Student: The target is YhcF, a GntR-family DNA-binding transcriptional regulator from Gracilibacillus halotolerans, or possibly one domain of it.

Target sequence: MSNSLRDDIPLFQQIAEMIETSIAEDNLTADEKVPSTNELAKYYQINPATAAKGINLLVDQGIIYKKRGVGMFVTKEAKDIILSKKKENFFKDFVKPMLEEAERIDFNKKTIIHWIEEESE

Starting minibinder: MSEEEIERELEERIRGLIYLVNKIESIGEEERRTGDEDVRELLERYKKLAEREAAEQLAFVEEHDGDSDPGAYARWRARMVLHELSRQ

Computed backbone of the complex, before any changes:
């Protein structure tokens, strides 16, 4: 069985994340065709059901749409949806862990604020 | 060229592009694995040649492929692999 993908994240989630990242970075753009589940399964050597699960997450989120008999395509709203989701999760994913670590080691929050201001110059 | 000849040429280029993408990734993995600086430099030169060829094949595929399933995969993977090159 292929281990070309990471072991610490479910395979279907990794497929979805690669496509999301590609859209955020403009490697896939609105109304462009997304690789089919069969192509994804073929080249990543994974179960087609696993590839389909990853794609269906993106369909459910409005990032990809299906044209019956033709394939799957990036929605016009995809990039905005992805970026909005990242912004909504920014505190939970980055700020909260940073603040928890700072508290754990008794780090001065004013120093952190100073660094942020210096980097933003 | 006939439409059939163009379609066959495109199919060959798509297949070659996928091969080059896989080759570039394989070379990158070996670069990270090796502790020998001379080997790493040789691999980097080989990778750059493969990247240049992949960029040429990608340009052909982007110009001539409508929306075939293999073409969609090839373009996607090639754009991701070559993304670092475009930022240099």
């Amino acid at each position: 069985m292929s281990n070309s993908l990471r072991d610490d994240i479910p395979l279907f989630q990794q497929i979805a994340e690669m496509i999301e990242t590609s859209i955020a970075e403009d490697n896939l753009t609105a109304d462009e065709k997304v690789p089919s589940t069969n192509e994804l399964a073929k080249y990543y050597q994974i179960n087609p059901a696993t590839a389909a699960k990853g794609i269906n997450l993106l369909v459910d989120q409005g990032i990809i749409y299906k044209k019956r008999g033709v394939g799957m395509f990036v929605t016009k709203e995809a990039k905005d949806i992805i970026l909005s989701k990242k912004k909504e999760n920014f505190f939970k994913d980055f700020v909260k862990p940073m603040l928890e670590e700072a508290e754990r080691i008794d780090f001065n929050k004013k120093t952190i604020i100073h660094w942020i201001e210096e980097e933003s110059e | 060229m006939s439409e059939e000849e163009i379609e066959r040429e495109l199919e060959e280029r798509i297949r070659g592009l996928i091969y080059l993408v896989n080759k570039i990734e394989s070379i990158g993995e070996e670069e990270r694995r090796t502790g020998d600086e001379d080997v790493r430099e040789l691999l980097e030169r080989y990778k750059k040649l493969a990247e240049r060829e992949a960029a040429e094949q990608l340009a052909f595929v982007e110009e001539h492929d409508g929306d075939s399933d293999p073409g969609a995969y090839a373009r996607w993977r090639a754009r991701m692999v070559l993304h670092e090159l475009s930022r240099q």

Where does the binder sit?

Tutor: Mainly its third helix lies against the target's Met18, Leu28, Pro35, Leu40, Tyr43 and Tyr44, with charged Glu32, Lys33 and Glu39 alongside. All structures and outcomes here are computational predictions from a structural model, plausible but not verified by measurement.

Student: What about the binder mutant Ile18Val/Asp69Glu/Arg77Gln? Ile18 rests on target Tyr43, Asp69 pairs with target Lys33 beside Glu39, and Arg77 hydrogen-bonds to target Tyr44.

Tutor: It ranks worse than the start, with no reliable placement on the target. Three contacting residues change together, so none can be singled out.

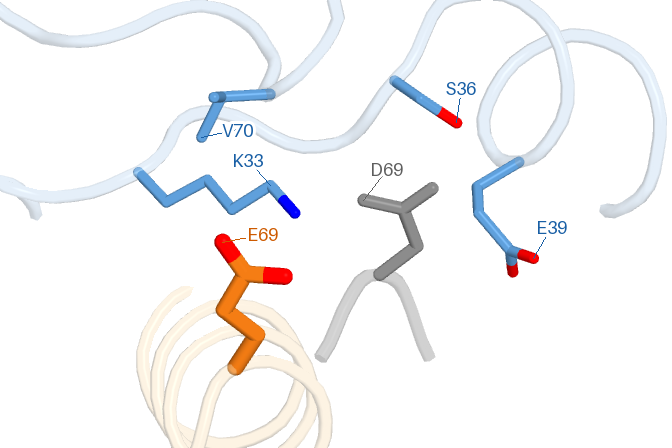
Asp69Glu, overlaid on the earlier pose, near target Lys33, Ser36 and Glu39, with the old side chain gray, the new orange and the target blue. These views use one predicted model apiece and draw its polar contacts as dashes; some don't hold up in repeat predictions, and the text doesn't count them.

Student: And Ala72Arg? Ala72, in the third helix, lies against target Lys33.

Tutor: Predicted binding is weaker, and the binding mode is uncertain. A long, positive side chain may be unwelcome beside that lysine.

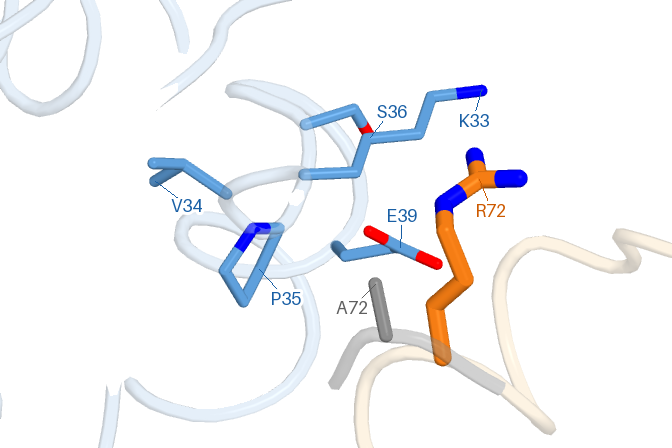
Ala72Arg near target Lys33, Val34 and Pro35.

Student: What does Ala72Phe do at that same spot by target Lys33?

Tutor: It also ranks worse, without a dependable pose. Phenylalanine is uncharged, so bulk may be the problem the two share.

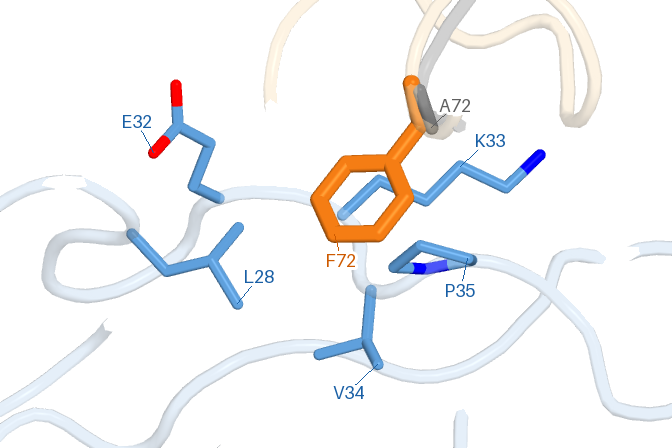
Ala72Phe, overlaid on the earlier pose, near target Leu28, Lys33 and Pro35.

Student: Met80, further along that helix, only grazes target Ser22 and Asn27. How does Met80Phe fare?

Tutor: It is less likely to bind, by the model, which finds no convincing complex. A rigid ring may fit poorly where flexible methionine can adapt.

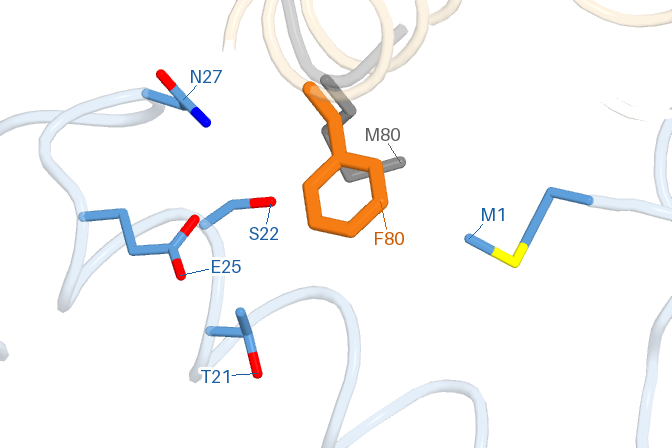
Met80Phe near target Ser22, Glu25 and Asn27.

Student: And Arg79Leu/His83Arg? Arg79 hydrogen-bonds to the backbone of target Asn27 and forms a salt bridge with Glu32. His83 brushes target Glu25 and Asn27.

Tutor: This mutant is predicted to bind worse, and its position is unresolved. Leucine can make neither of arginine's polar bonds, a plausible cost, though His83Arg may contribute.

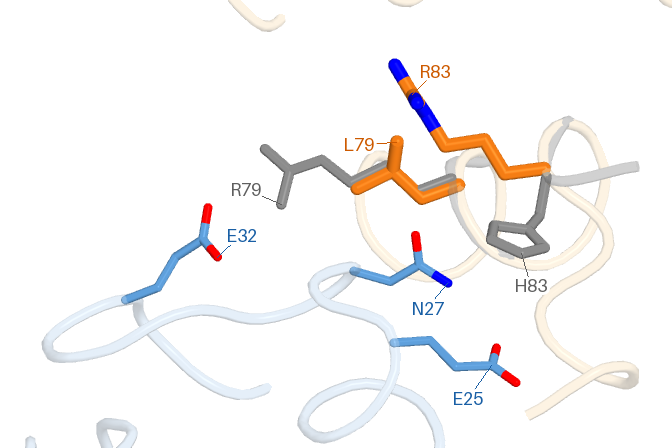
Arg79Leu/His83Arg, overlaid on the earlier pose, near target Glu25, Asn27 and Glu32.

Student: What about Ala72Val/Glu84Asp? Ala72 meets target Lys33, while Glu84 has no lasting contact.

Tutor: It ranks far better and becomes the running best. Val72 reaches target Val34 and Pro35 as well as Lys33, while Asp84 stays unengaged. Valine probably fills a space too small for arginine or phenylalanine, although the pair is not separated. The gain comes despite binder Asp69 losing its salt bridge and Tyr73 leaving target Pro35.

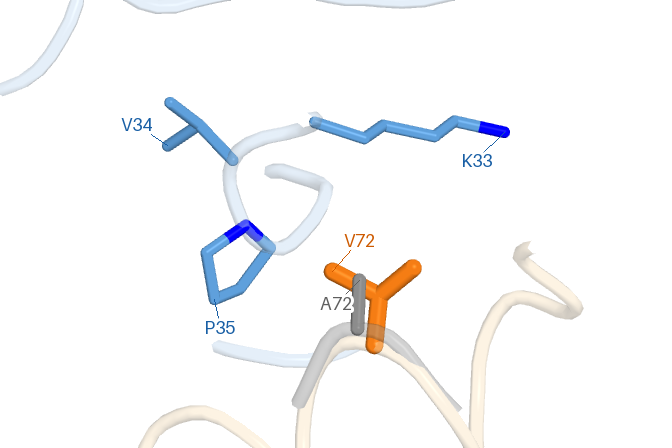
Ala72Val near target Lys33, Val34 and Pro35.

Student: How about Arg15Tyr/Tyr73Phe? Arg15, in the first helix, has no regular partner, and Tyr73 lies on target Tyr43.

Tutor: Predicted binding is about the same, so neither is kept. Phe73 touches target Glu39, Leu40 and Tyr43, binder Asn22 hydrogen-bonds to that tyrosine, and Tyr15 finds no partner. The added contacts bring no evident benefit.

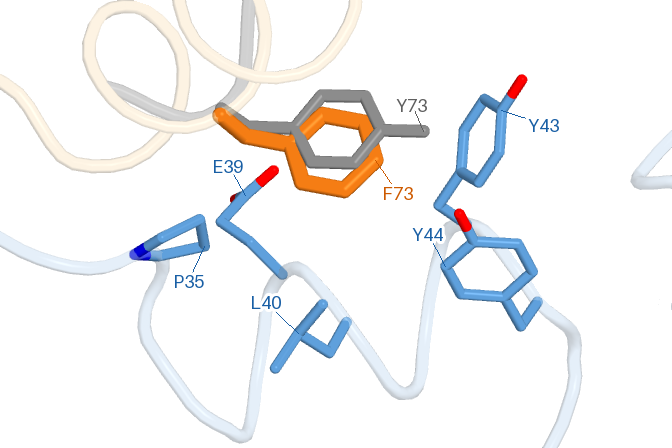
Tyr73Phe near target Glu39, Leu40 and Tyr43.

Student: Asp69 now sits against target Glu39, a like charge. What does Asp69Arg do?

Tutor: It is predicted to bind far worse, with no trustworthy pose. Reversing the charge looks attractive, but target Lys33 is also nearby and may repel arginine. Length could matter too, since the earlier mutant containing Glu69 also ranks worse.

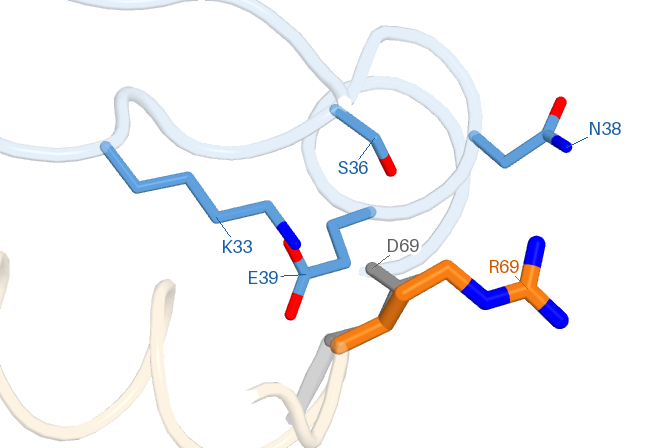
Asp69Arg near target Lys33, Ser36 and Glu39.

Student: And Pro70Thr/Tyr73Phe/Arg77Tyr? Pro70 skims target Glu39, Tyr73 rests on target Tyr43, and Arg77 now only brushes target Tyr44.

Tutor: Predicted binding is stronger, making this the running best. Phe73 lies against target Glu39, Leu40, Tyr43 and Tyr44, while Thr70 and Tyr77 make only light contact. In the first helix, Glu11 pairs with target Lys42 and joins Ile14 on target Tyr43; binder Asp67 lets go of target Lys33. The helices may seat better around the tyrosines, but no single substitution earns the credit.

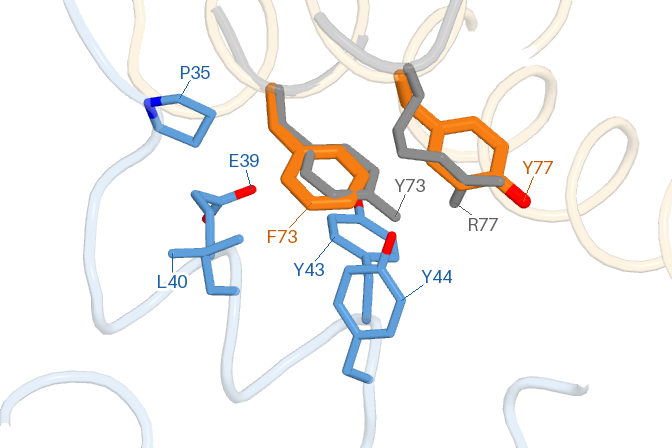
Tyr73Phe/Arg77Tyr near target Leu40, Tyr43 and Tyr44.

Student: What about Ile18Phe/Trp76Ile? Ile18 touches target Tyr43. Trp76 nestles among target Met18, Ile19, Leu28, Pro35, Leu40 and Tyr44, and hydrogen-bonds to Ser22.

Tutor: The mutant is far less likely to bind, by the model, and cannot be placed reliably. Isoleucine lacks both tryptophan's broad ring and its hydrogen-bond donor, so it probably leaves this hydrophobic pocket underfilled. Phe18 could add crowding.

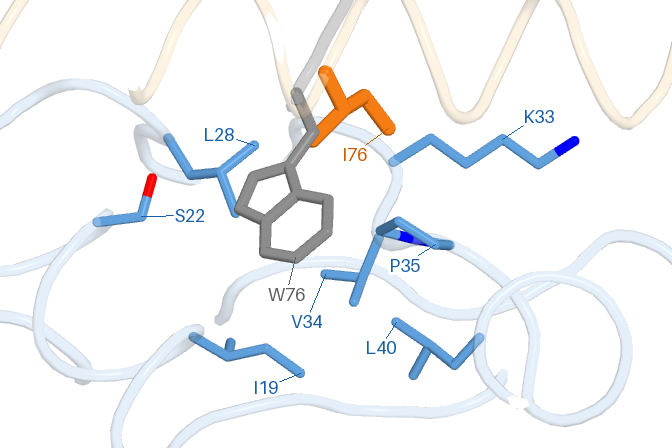
Trp76Ile near target Ile19, Ser22, Leu28 and Leu40.

Student: How does Arg15Pro/Arg75Ile/His83Gln do? Arg15 now lies on target Tyr43 near Lys42, Arg75 pairs with target Glu32, and His83 hydrogen-bonds to target Glu25.

Tutor: It ranks far worse. Pro15 and Ile75 have no stable contacts, and Gln83 only grazes target Glu25 and Asn27. Binder Glu11 and Ile14 also disengage. Proline may distort the first helix, but the lost polar bonds could matter as well.

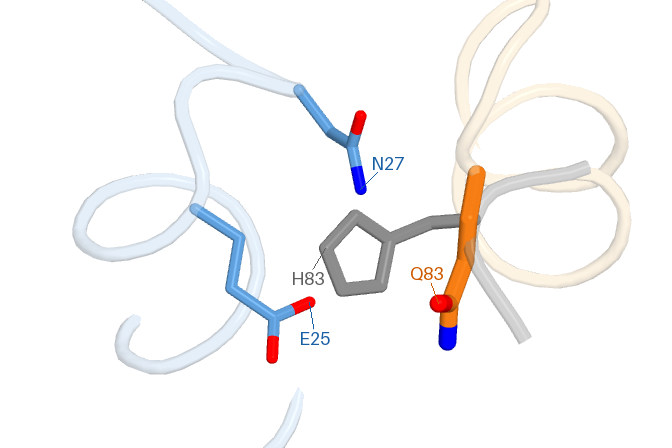
His83Gln near target Glu25 and Asn27.

Student: And Asp69Lys/Thr70Met/Arg79Thr? Asp69 and Thr70 border target Glu39, while Arg79 holds target Asn27 and Glu32.

Tutor: Predicted binding is far weaker, with no clear docking. This again puts a positive charge at binder position 69 and removes Arg79, so either may be responsible.

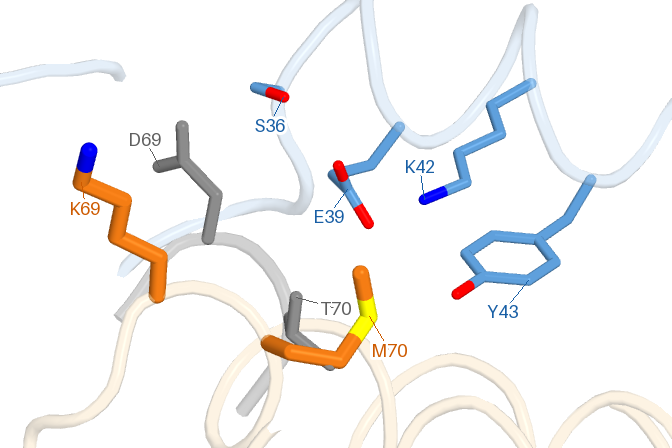
Asp69Lys/Thr70Met, overlaid on the earlier pose, near target Glu39, Lys42 and Tyr43.

Student: Glu56, in the second helix, has no persistent target contact. What does Glu56Ala do?

Tutor: It is predicted to bind better and becomes the running best. Ala56 has no target partner either. Elsewhere, binder Val21 meets target Ser2, binder Tyr77 hydrogen-bonds to target Asn3, and binder Asp69 regains target Lys33, though binder Glu11 leaves target Tyr43. The effect seems indirect, perhaps through alanine's preference for helices.

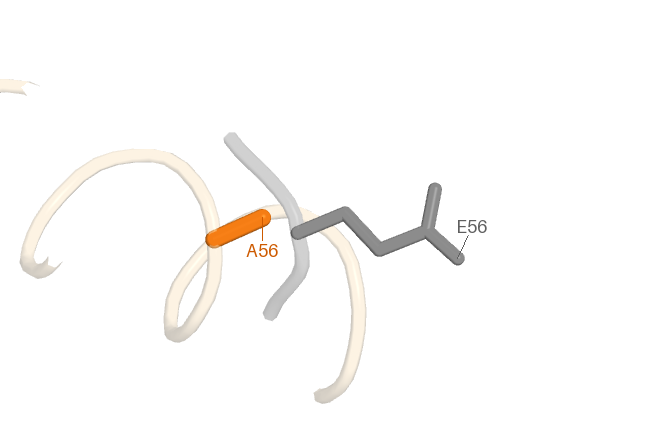
Glu56Ala, with the old binder overlaid on the new pose and no target residue close enough to draw.

Student: What about Thr70Met/Asp84Phe? Thr70 skims target Glu39 and Tyr43, and Asp84 now touches target Met1, near the like charge of target Glu25.

Tutor: The ranking is essentially unchanged, and the running best stays. Phe84 keeps the contact with target Met1, and Met70 remains peripheral. Binder His83 loses its hydrogen bond and binder Val21 leaves target Ser2, possibly offsetting any relief from repulsion.

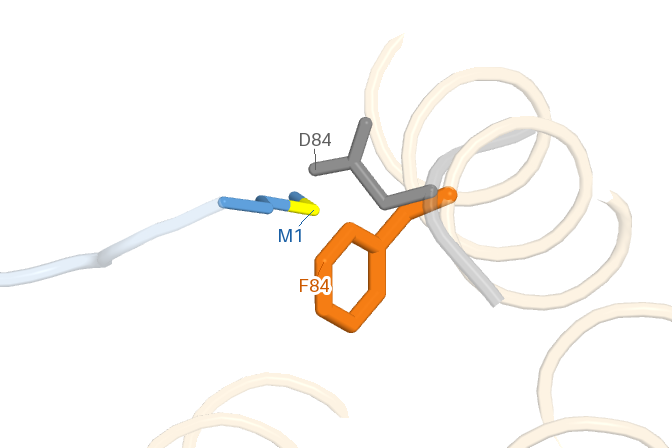
Asp84Phe near target Met1.

Student: And Arg15Tyr/Thr70Ala/Phe73Tyr? Arg15 lies on target Tyr43, Thr70 brushes it, and Phe73 spans target Glu39, Leu40, Tyr43 and Tyr44.

Tutor: It is about as likely to bind, by the model, and is not kept. Tyr15 stays on target Tyr43, Ala70 grazes target Glu39, and Tyr73 keeps its predecessor's partners except target Tyr44. Either ring seems acceptable at position 73.

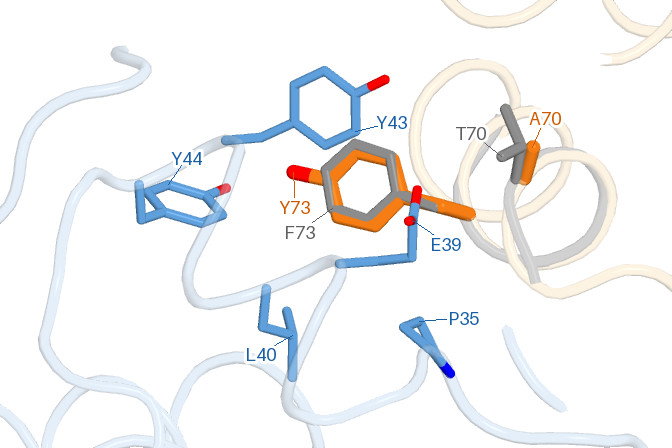
Phe73Tyr/Thr70Ala near target Glu39, Leu40, Tyr43 and Tyr44.

Student: How about Ile14Phe/Val21Pro in the first helix? Ile14 meets target Tyr43, and Val21 meets target Met1 and Ser2.

Tutor: This one is predicted to bind far worse. Phe14 still reaches target Tyr43, but Pro21 retains only target Met1. Binder Arg15 leaves target Tyr43, and binder Ile18 leaves target Asn3. Proline lacks the backbone hydrogen that a helix needs and may bend this one, though Phe14 cannot be cleared.

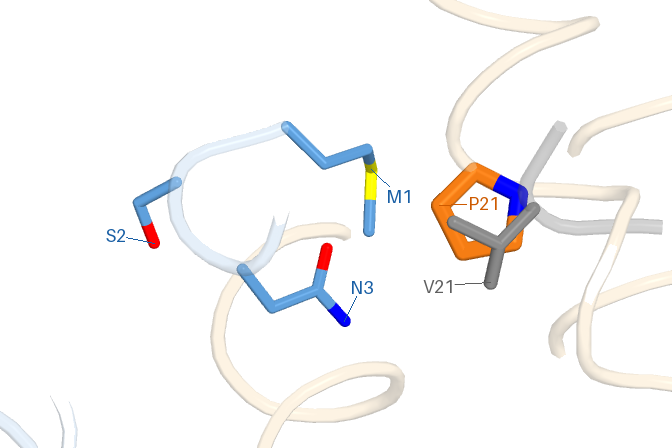
Val21Pro near target Met1, Ser2 and Asn3.

Student: Glu11 forms a salt bridge with target Lys42. What does Glu11Ala do?

Tutor: Predicted binding hardly changes, so Glu11 stays. Ala11 only brushes target Tyr43, while binder Arg75 pairs with target Glu32. The lost bridge may be worth little, or the new one may compensate.

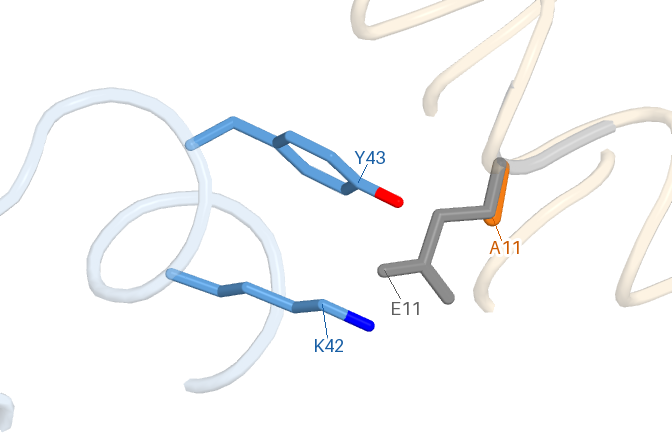
Glu11Ala near target Lys42 and Tyr43.

Student: Which design is best overall?

Tutor: The one carrying Glu56Ala/Pro70Thr/Ala72Val/Tyr73Phe/Arg77Tyr/Glu84Asp. It ranks far better than the start, and the model is confident of its interface.

Final sequence: MSEEEIERELEERIRGLIYLVNKIESIGEEERRTGDEDVRELLERYKKLAEREAAAQLAFVEEHDGDSDTGVFARWYARMVLHDLSRQ

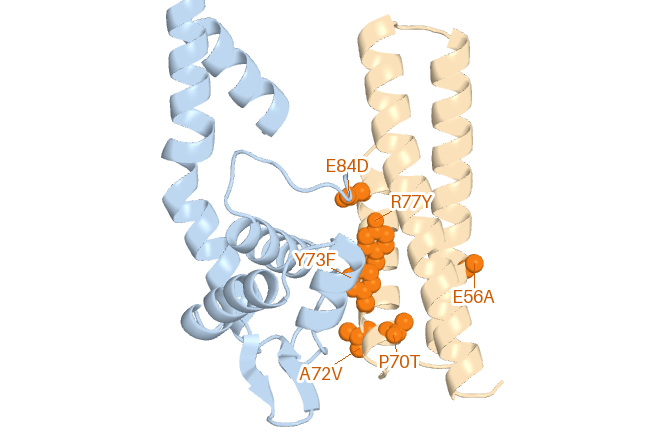
The final complex, with the target pale blue, the binder pale orange and side chains that differ from the start as orange spheres.

Student: So what does this target want from a binder?

Tutor: The predictions favor a hydrophobic center on the third helix: tryptophan at 76 in the pocket by target Met18, Leu28 and Leu40, compact valine at 72 against target Lys33 to Pro35, and phenylalanine or tyrosine at 73 on target Tyr43. Around these, they favor short, acidic Asp69 near target Lys33, Arg79 bonding to target Asn27 and Glu32, and probably His83 at target Glu25. The binder's first helix adds Ile14 and Ile18 against target Tyr43, while binder positions 11, 70 and 84 appear tolerant.

They disfavor bulk at 72, phenylalanine at 80 and positive charge at 69. Prolines within the first helix and replacements for Trp76 or Arg79 also look unfavorable, although that evidence comes only from combined substitutions.